Researcher: This site on the Microvirus nonstructural protein mixes lysine and arginine side chains with acidic and hydrophobic ones, so an antibody Fv has to cover greasy surface without stranding charges.

The target is: MKCGVFSIYDSAAGVFTAPTIDVTDVSAKRSFSQAVNNAGSVMGFKPSDFSLYRVGFFDVENGSIEPCVPPVQIVSADRCMKVVIDDEV

The starting Fv is: VH: EVQLQQSGVELVRAGSSVKMSCKASGYSATDYQMNWVKQRPGQGLEWIGYNDKKFNIEAYNEKFKGKTTLTVDKSSSTAYMQLRSLTSEDSAVYFCARDDDDDVYTAMAYWGQGTTLTVSS VL: DIQMTQIPSSLSASLGDRVSISCRASQDISRELNWYQQKPDGTIKLLIYFASKLQSGVPSRFSGSGSGTDYSLTISNLEQEDIATYFCQQTFTESQTFGGGTKLEIK

In silico complex, binder last:
Amino acid sequence: MKCGVFSIYDSAAGVFTAPTIDVTDVSAKRSFSQAVNNAGSVMGFKPSDFSLYRVGFFDVENGSIEPCVPPVQIVSADRCMKVVIDDEV
Amino acid sequence: EVQLQQSGVELVRAGSSVKMSCKASGYSATDYQMNWVKQRPGQGLEWIGYNDKKFNIEAYNEKFKGKTTLTVDKSSSTAYMQLRSLTSEDSAVYFCARDDDDDVYTAMAYWGQGTTLTVSS
Amino acid sequence: DIQMTQIPSSLSASLGDRVSISCRASQDISRELNWYQQKPDGTIKLLIYFASKLQSGVPSRFSGSGSGTDYSLTISNLEQEDIATYFCQQTFTESQTFGGGTKLEIK
Repeated sequence: MKCGVFSIYDSAAGVFTAPTIDVTDVSAKRSFSQAVNNAGSVMGFKPSDFSLYRVGFFDVENGSIEPCVPPVQIVSADRCMKVVIDDEV
Repeated sequence: EVQLQQSGVELVRAGSSVKMSCKASGYSATDYQMNWVKQRPGQGLEWIGYNDKKFNIEAYNEKFKGKTTLTVDKSSSTAYMQLRSLTSEDSAVYFCARDDDDDVYTAMAYWGQGTTLTVSS
Repeated sequence: DIQMTQIPSSLSASLGDRVSISCRASQDISRELNWYQQKPDGTIKLLIYFASKLQSGVPSRFSGSGSGTDYSLTISNLEQEDIATYFCQQTFTESQTFGGGTKLEIK
């Protein structure tokens, strides 16, 4: 069974974060969106700078790692931002 | 009981736009991922994309980016698909389909009846 | 995109028969594969998810198997209501894809 290996690319810093593992692209995308919208997240401050990538696969049965070359862009943080309405209705 | 009621048959001119609806009953449309699927006459199924308000994410099949906009309206519990710049290739049945009750698996557990779109030249 | 090749494209069988439909992915999809049934009236329902899990309300004569790139749907003891077109779908990657379908007829 393979899991995806995911990392967040910070285009301003030019670096990828320490990677995480998830079962599918959709599952990783759900987790990423929650992190983007978490209070105090730097990604919520400048969301156009951050994107989620799948950088590889990890085989949970034998421990092998396969890279994605190039990494596959999944979503930009600015596409995950909740609309915040200051006027309460 | 979960039900997805889609809008009726659409006959439209090439070059125009259409907006189809998928009304969710038995649950709130913002609580589950809503997928859209195209089927041309006598052909297979093609995934268009999804809108997932629970997690505030969306995705589009590359073939439909720029062609399609998927939205969900909370107050009416209705999902919408807009197709623009219609051609005869857009004539098809379009389904909405909600994912399973279990967040662990991605599967289209509930389906609407389909909306038939005919694009005239 | 992951290509899903479904074989056969059509098949004809008798009531009570056991049939199998094949679905091959162009790469390992880690059992993130679903099976759907489309009746002649156009209605669609989920049969199997995660390669082998039976959806609630689906008869146990339907079963799914496979891993990696190779998957199958087996229908045991065919009934008249099983006249339909069957589709596989992968959900491992963001760009989800369906197989081309298998039209099942009963003699």

Modeller: Every structure and outcome here reflects a computed picture of the interface, not a laboratory measurement. Binder residues carry HC or LC, for heavy or light chain, and unprefixed residues are the target's. Numbering is sequential along each chain. The reference is the best design so far.

Researcher: HC Gln33, in CDR-H1, only grazes Val26 and Arg30. Would HC Q33M make a stronger or weaker candidate?

Modeller: Stronger, the prediction suggests, and it becomes the reference. Methionine also only grazes those residues, but HC Tyr50 gains a hydrogen bond to Lys29, so the benefit may be indirect.

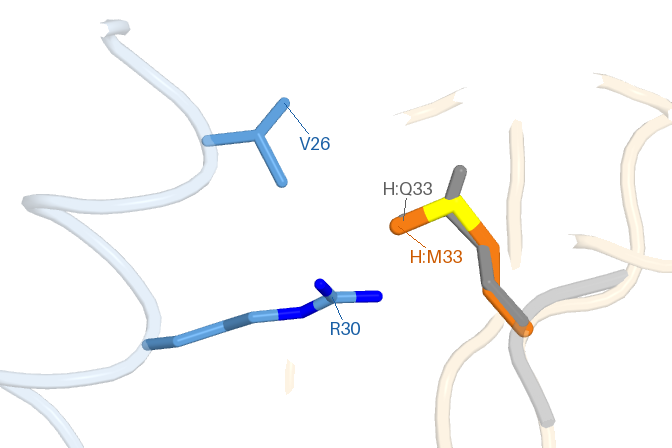
HC Q33M beside Val26 and Arg30, with the old side chain gray, the new one orange and target residues blue. These views use one predicted model apiece and draw its polar contacts as dashes; the description keeps to bonds found in a majority of the models.

Researcher: LC Glu94, in CDR-L3, forms a salt bridge with Lys29 and a backbone hydrogen bond to Asp25. Would LC E94D be an upgrade?

Modeller: Yes, a predicted upgrade, and it is carried forward. Both interactions survive. Perhaps the shorter aspartate holds the same charge pair while giving up less flexibility.

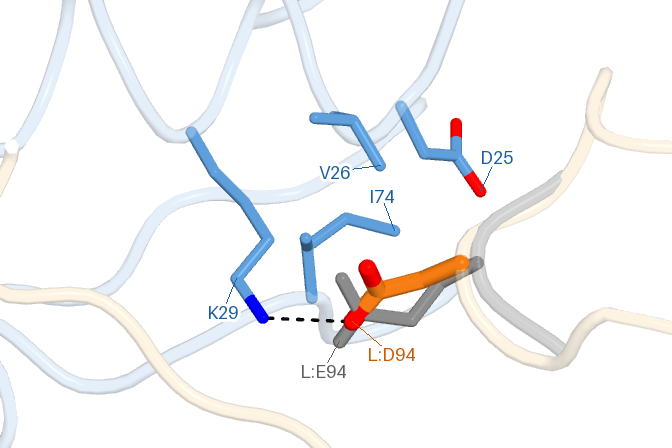
LC E94D near Asp25, Val26, Lys29 and Ile74.

Researcher: With LC Asp94 now paired to Lys29, does LC D94N reduce affinity?

Modeller: Yes, predicted affinity falls sharply, so aspartate stays. Asparagine keeps the backbone bond to Asp25 but offers Lys29 a neutral hydrogen bond instead of a salt bridge. The two side chains are similar in size, which points to charge as the cause.

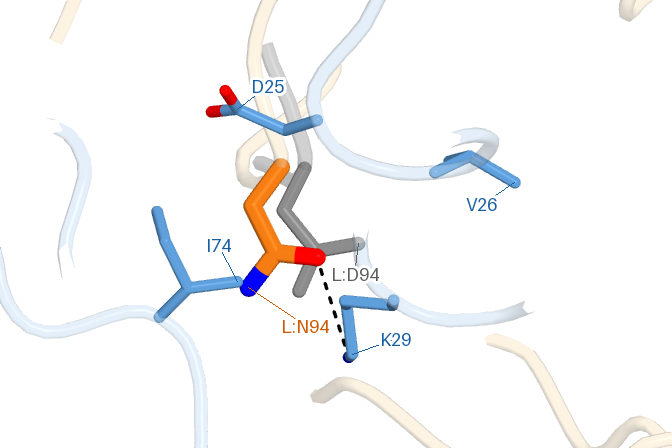
LC D94N near Asp25, Val26, Lys29 and Ile74.

Researcher: HC Phe55, in CDR-H2, lies against Arg30 and Gln34, its backbone bonded to Ser33. Would HC F55I make a poorer binder?

Modeller: Yes, a far poorer one in the model. Isoleucine keeps the Arg30 and Ser33 contacts but loses Gln34. A branched chain probably cannot span this stretch of helix as a flat ring does.

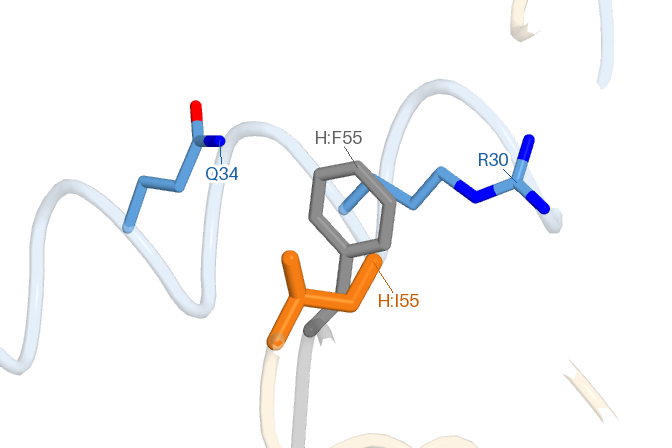
HC F55I beside Arg30 and Gln34.

Researcher: If HC F55D replaces that ring instead, is binding tighter or looser than in the reference?

Modeller: Looser, as computed, so phenylalanine stays. Aspartate forms a salt bridge with Arg30 but also loses Gln34. The new charge pair seems to repay only part of what the ring provides.

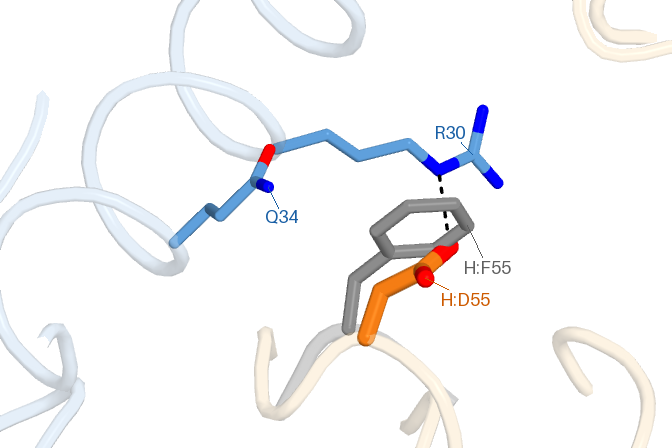
HC F55D beside Arg30 and Gln34.

Researcher: LC Phe50, in CDR-L2, just brushes Met1. Is LC F50L a stronger or weaker candidate?

Modeller: Neither; it is predicted to be equivalent and is not kept. Leucine makes no lasting contact, while HC Thr106 settles against Val26. The ring presumably contributes little.

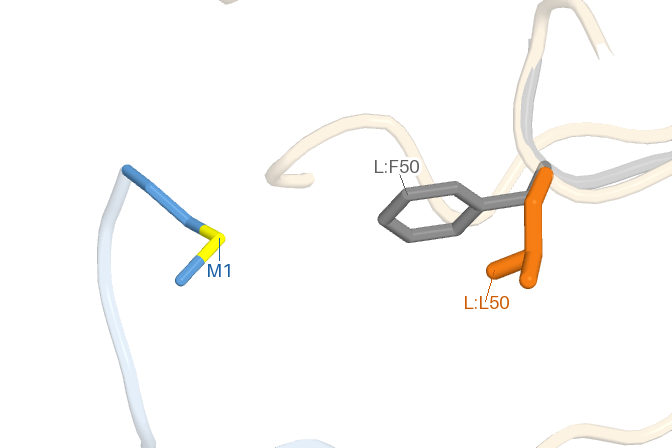
LC F50L near Met1.

Researcher: HC Tyr50, in CDR-H2, rests on Val26 and hydrogen-bonds to Lys29. Would HC Y50I be an upgrade?

Modeller: No, a large predicted downgrade, and the reference stands. The variant cannot be placed reliably on the target, so its contacts are unknown. Losing both ring and hydroxyl is a plausible cause.

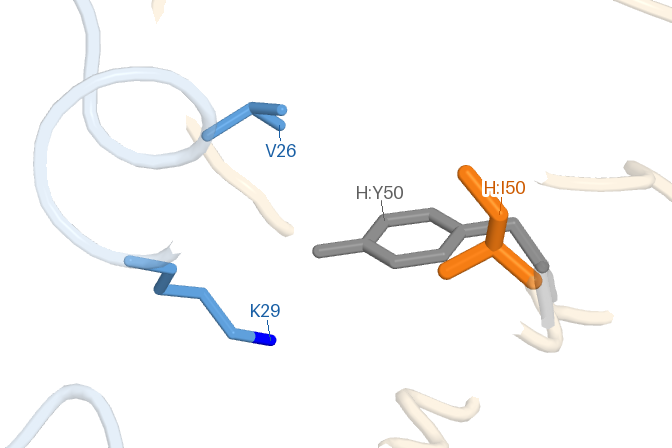
HC Y50I, laid onto the reference pose, near Val26 and Lys29.

Researcher: LC Glu32, in CDR-L1, sits against Thr24. Does LC E32F reduce affinity?

Modeller: No, it raises the predicted affinity and joins the reference. Phenylalanine covers Val23 as well as Thr24. This uncharged stretch of loop likely suits a ring better than a carboxylate, which is costly to remove from water.

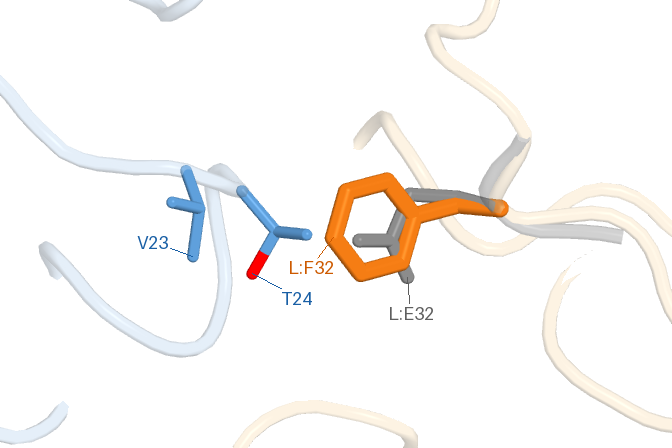
LC E32F beside Val23 and Thr24.

Researcher: Back at HC Phe55, over Arg30 and Gln34, would HC F55Y make a poorer binder?

Modeller: No, it is modelled as about equally good, and the reference is unchanged. Tyrosine keeps both contacts and the Ser33 bond, supporting the idea that the ring is what matters.

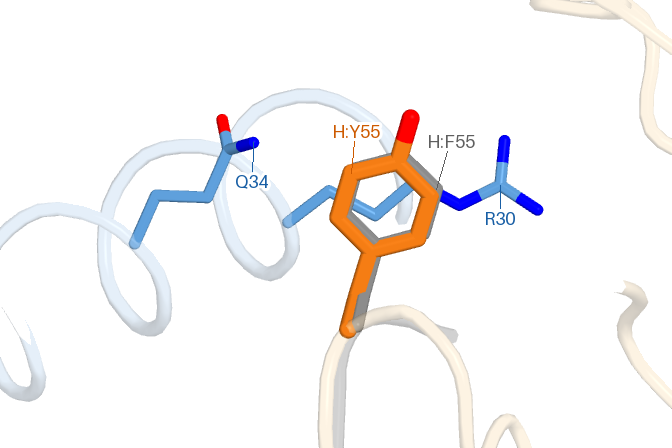
HC F55Y beside Arg30 and Gln34.

Researcher: LC Thr93, in CDR-L3, scarcely reaches Asp25 and Arg54. Does LC T93I bind more tightly or loosely?

Modeller: Neither; it is expected to bind about as well, so threonine remains. Isoleucine is just as peripheral, which may be why the added hydrophobicity earns nothing.

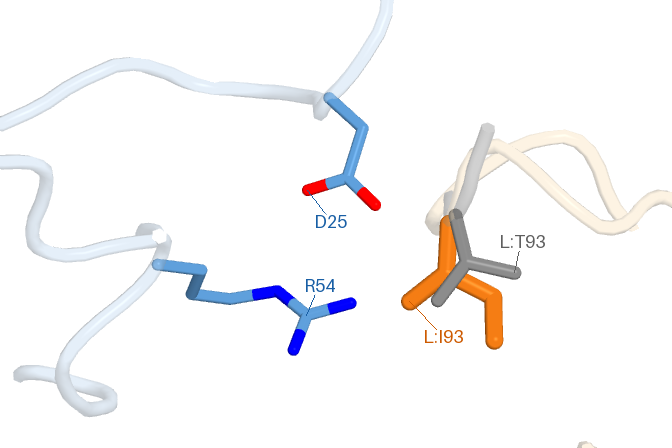
LC T93I near Asp25 and Arg54.

Researcher: HC Asp103, in CDR-H3, has only marginal contact with Arg30 in this reference. Would HC D103E be stronger or weaker?

Modeller: Neither; the predictions look equivalent, and the swap is dropped. Glutamate makes a backbone hydrogen bond to Arg30 but no salt bridge, so its extra length apparently goes unused.

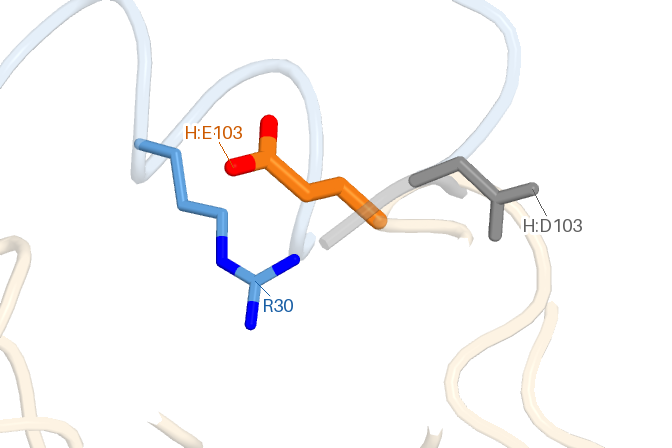
HC D103E near Arg30.

Researcher: In the same loop, HC Thr106 leans on Val26. Would HC T106I be an upgrade?

Modeller: No, this step is more of a wash in the model and is not kept. Isoleucine only skims Val26 and Arg30, and HC Asn56 loses contact with Lys82. A greasier side chain does not seem to fit more closely.

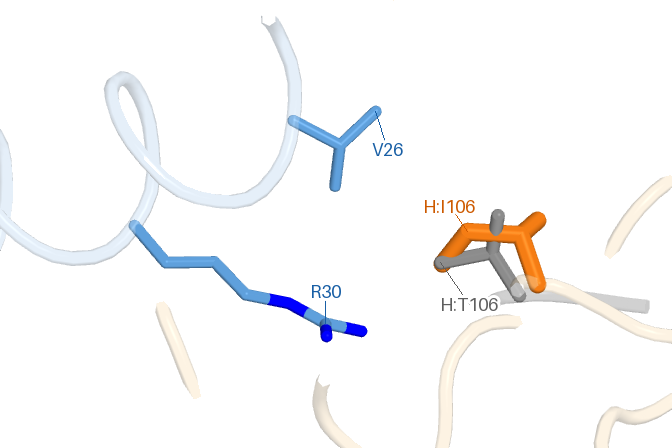
HC T106I near Val26 and Arg30.

Researcher: HC Glu58, in CDR-H2, has a salt bridge with Arg79 and a backbone hydrogen bond to Lys29. Does HC E58D reduce affinity?

Modeller: No, predicted affinity is about unchanged, and glutamate stays. The shorter aspartate keeps the backbone bond but loses Arg79, suggesting that this particular salt bridge is worth little.

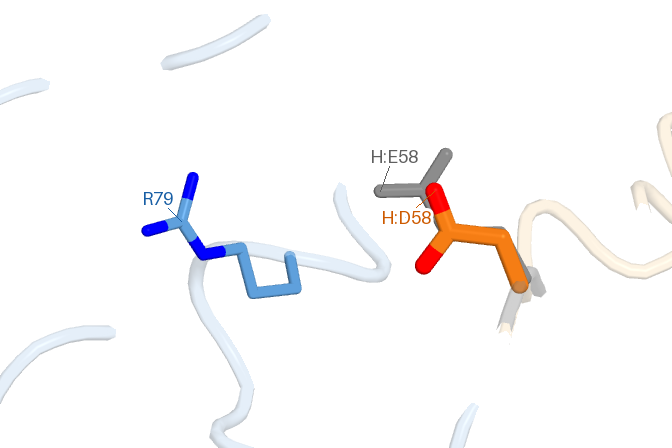
HC E58D near Arg79.

Researcher: HC Asp102, in CDR-H3, has no consistent target contact. Would HC D102Q make a poorer binder?

Modeller: No, about as good as before by prediction, so the reference holds. Glutamine finds no partner either, and the charge here appears dispensable.

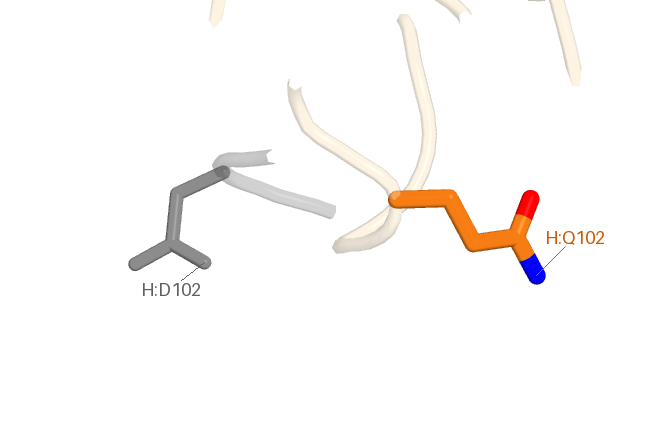
HC D102Q, with the old binder laid onto the new pose and no target residue close enough to draw.

Researcher: LC Asp28, in CDR-L1, lies against Lys2. Does LC D28K bind more tightly or loosely?

Modeller: More loosely than the reference, the model indicates, so it is discarded. Lysine still touches Lys2 and gains a salt bridge with Asp59, while HC Lys54 gains a backbone bond to Lys82. Those gains do not explain the decline; repulsion from Lys2 might.

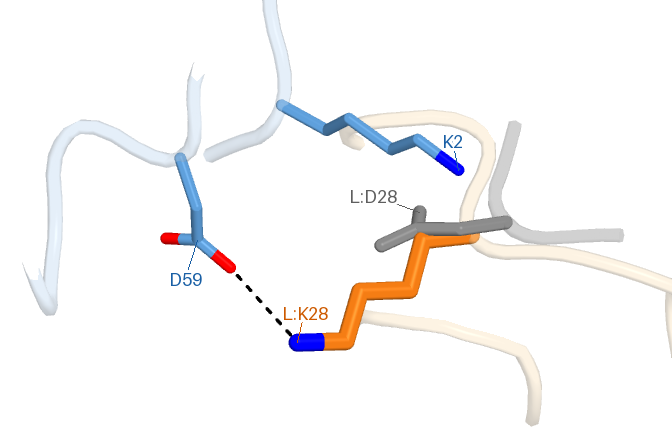
LC D28K near Lys2 and Asp59.

Researcher: HC Asp52, in CDR-H2, forms a salt bridge with Arg30. Would HC D52V be a stronger or weaker candidate?

Modeller: Much weaker, as predicted, and aspartate stays. Valine makes no stable contact, HC Asp99 loses its own salt bridge with Arg30, and HC Asn56 shifts its packing from Lys82 to Cys80. HC Asp52 may hold the arginine where both acids can reach it.

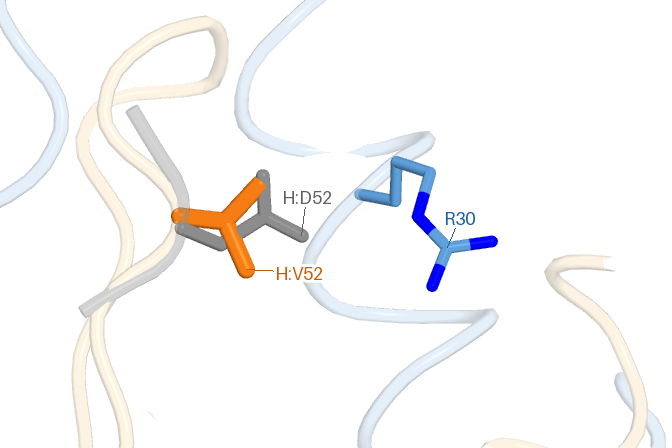
HC D52V near Arg30.

Researcher: Returning to HC Thr106, against Val26, would HC T106Q be an upgrade?

Modeller: No, a computed wash, so threonine remains. Glutamine rests on Val26 too. With isoleucine also tolerated, this position seems undemanding.

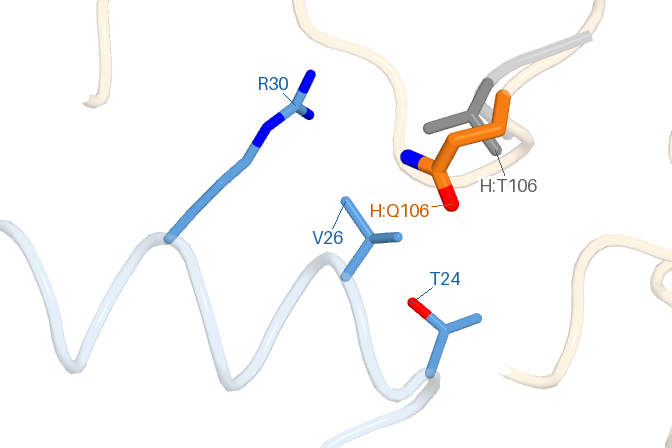
HC T106Q near Thr24, Val26 and Arg30.

Researcher: HC Tyr50 still contacts Val26 and Lys29. Does HC Y50V reduce affinity?

Modeller: Yes, greatly in the prediction, and it is rejected. Valine holds no contact with the target, and HC Glu58 loses its backbone bond to Lys29. New contacts elsewhere, including a salt bridge from HC Asp103 to Arg30, do not compensate. Like isoleucine, valine probably lacks the reach and polar tip this position needs.

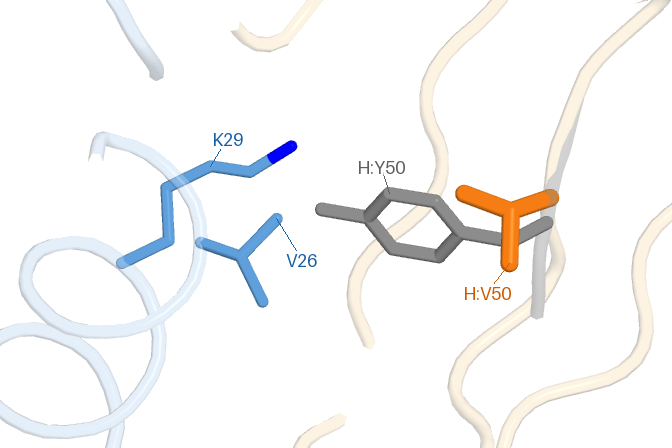
HC Y50V near Val26 and Lys29.

Researcher: Which design is best overall?

Modeller: The one carrying HC Q33M + LC E94D + LC E32F. It is predicted to be far better than the start, with a confidently modelled interface in which HC Met33 now rests on Val26.

Its sequence is: VH: EVQLQQSGVELVRAGSSVKMSCKASGYSATDYMMNWVKQRPGQGLEWIGYNDKKFNIEAYNEKFKGKTTLTVDKSSSTAYMQLRSLTSEDSAVYFCARDDDDDVYTAMAYWGQGTTLTVSS VL: DIQMTQIPSSLSASLGDRVSISCRASQDISRFLNWYQQKPDGTIKLLIYFASKLQSGVPSRFSGSGSGTDYSLTISNLEQEDIATYFCQQTFTDSQTFGGGTKLEIK

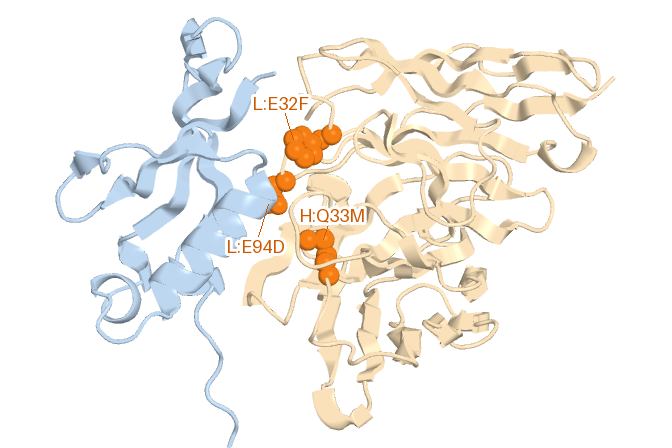
The whole final complex, with the target pale blue, the binder pale orange and the side chains changed from the start as orange spheres.

Researcher: What does this target want from a binder?

Modeller: The predictions favor acids facing the basic residues of its helix: HC Asp52, alongside HC Asp99, for Arg30, and preferably aspartate at LC position 94 for Lys29. Around those charges they favor aromatic rings: tyrosine at HC position 50, phenylalanine or tyrosine at HC position 55, and phenylalanine at LC position 32 over Val23 and Thr24. Methionine is preferred to glutamine at HC position 33. HC Asn56, HC Ile57 and LC Phe92 also sit in the modelled interface, though no step tests them.

The swaps at HC positions 58, 102, 103 and 106 and LC positions 50 and 93 make little predicted difference. What the predictions advise against is neutralizing HC Asp52 or LC Asp94, trading the rings of HC Tyr50 or HC Phe55 for smaller side chains, and placing lysine at LC position 28 beside Lys2.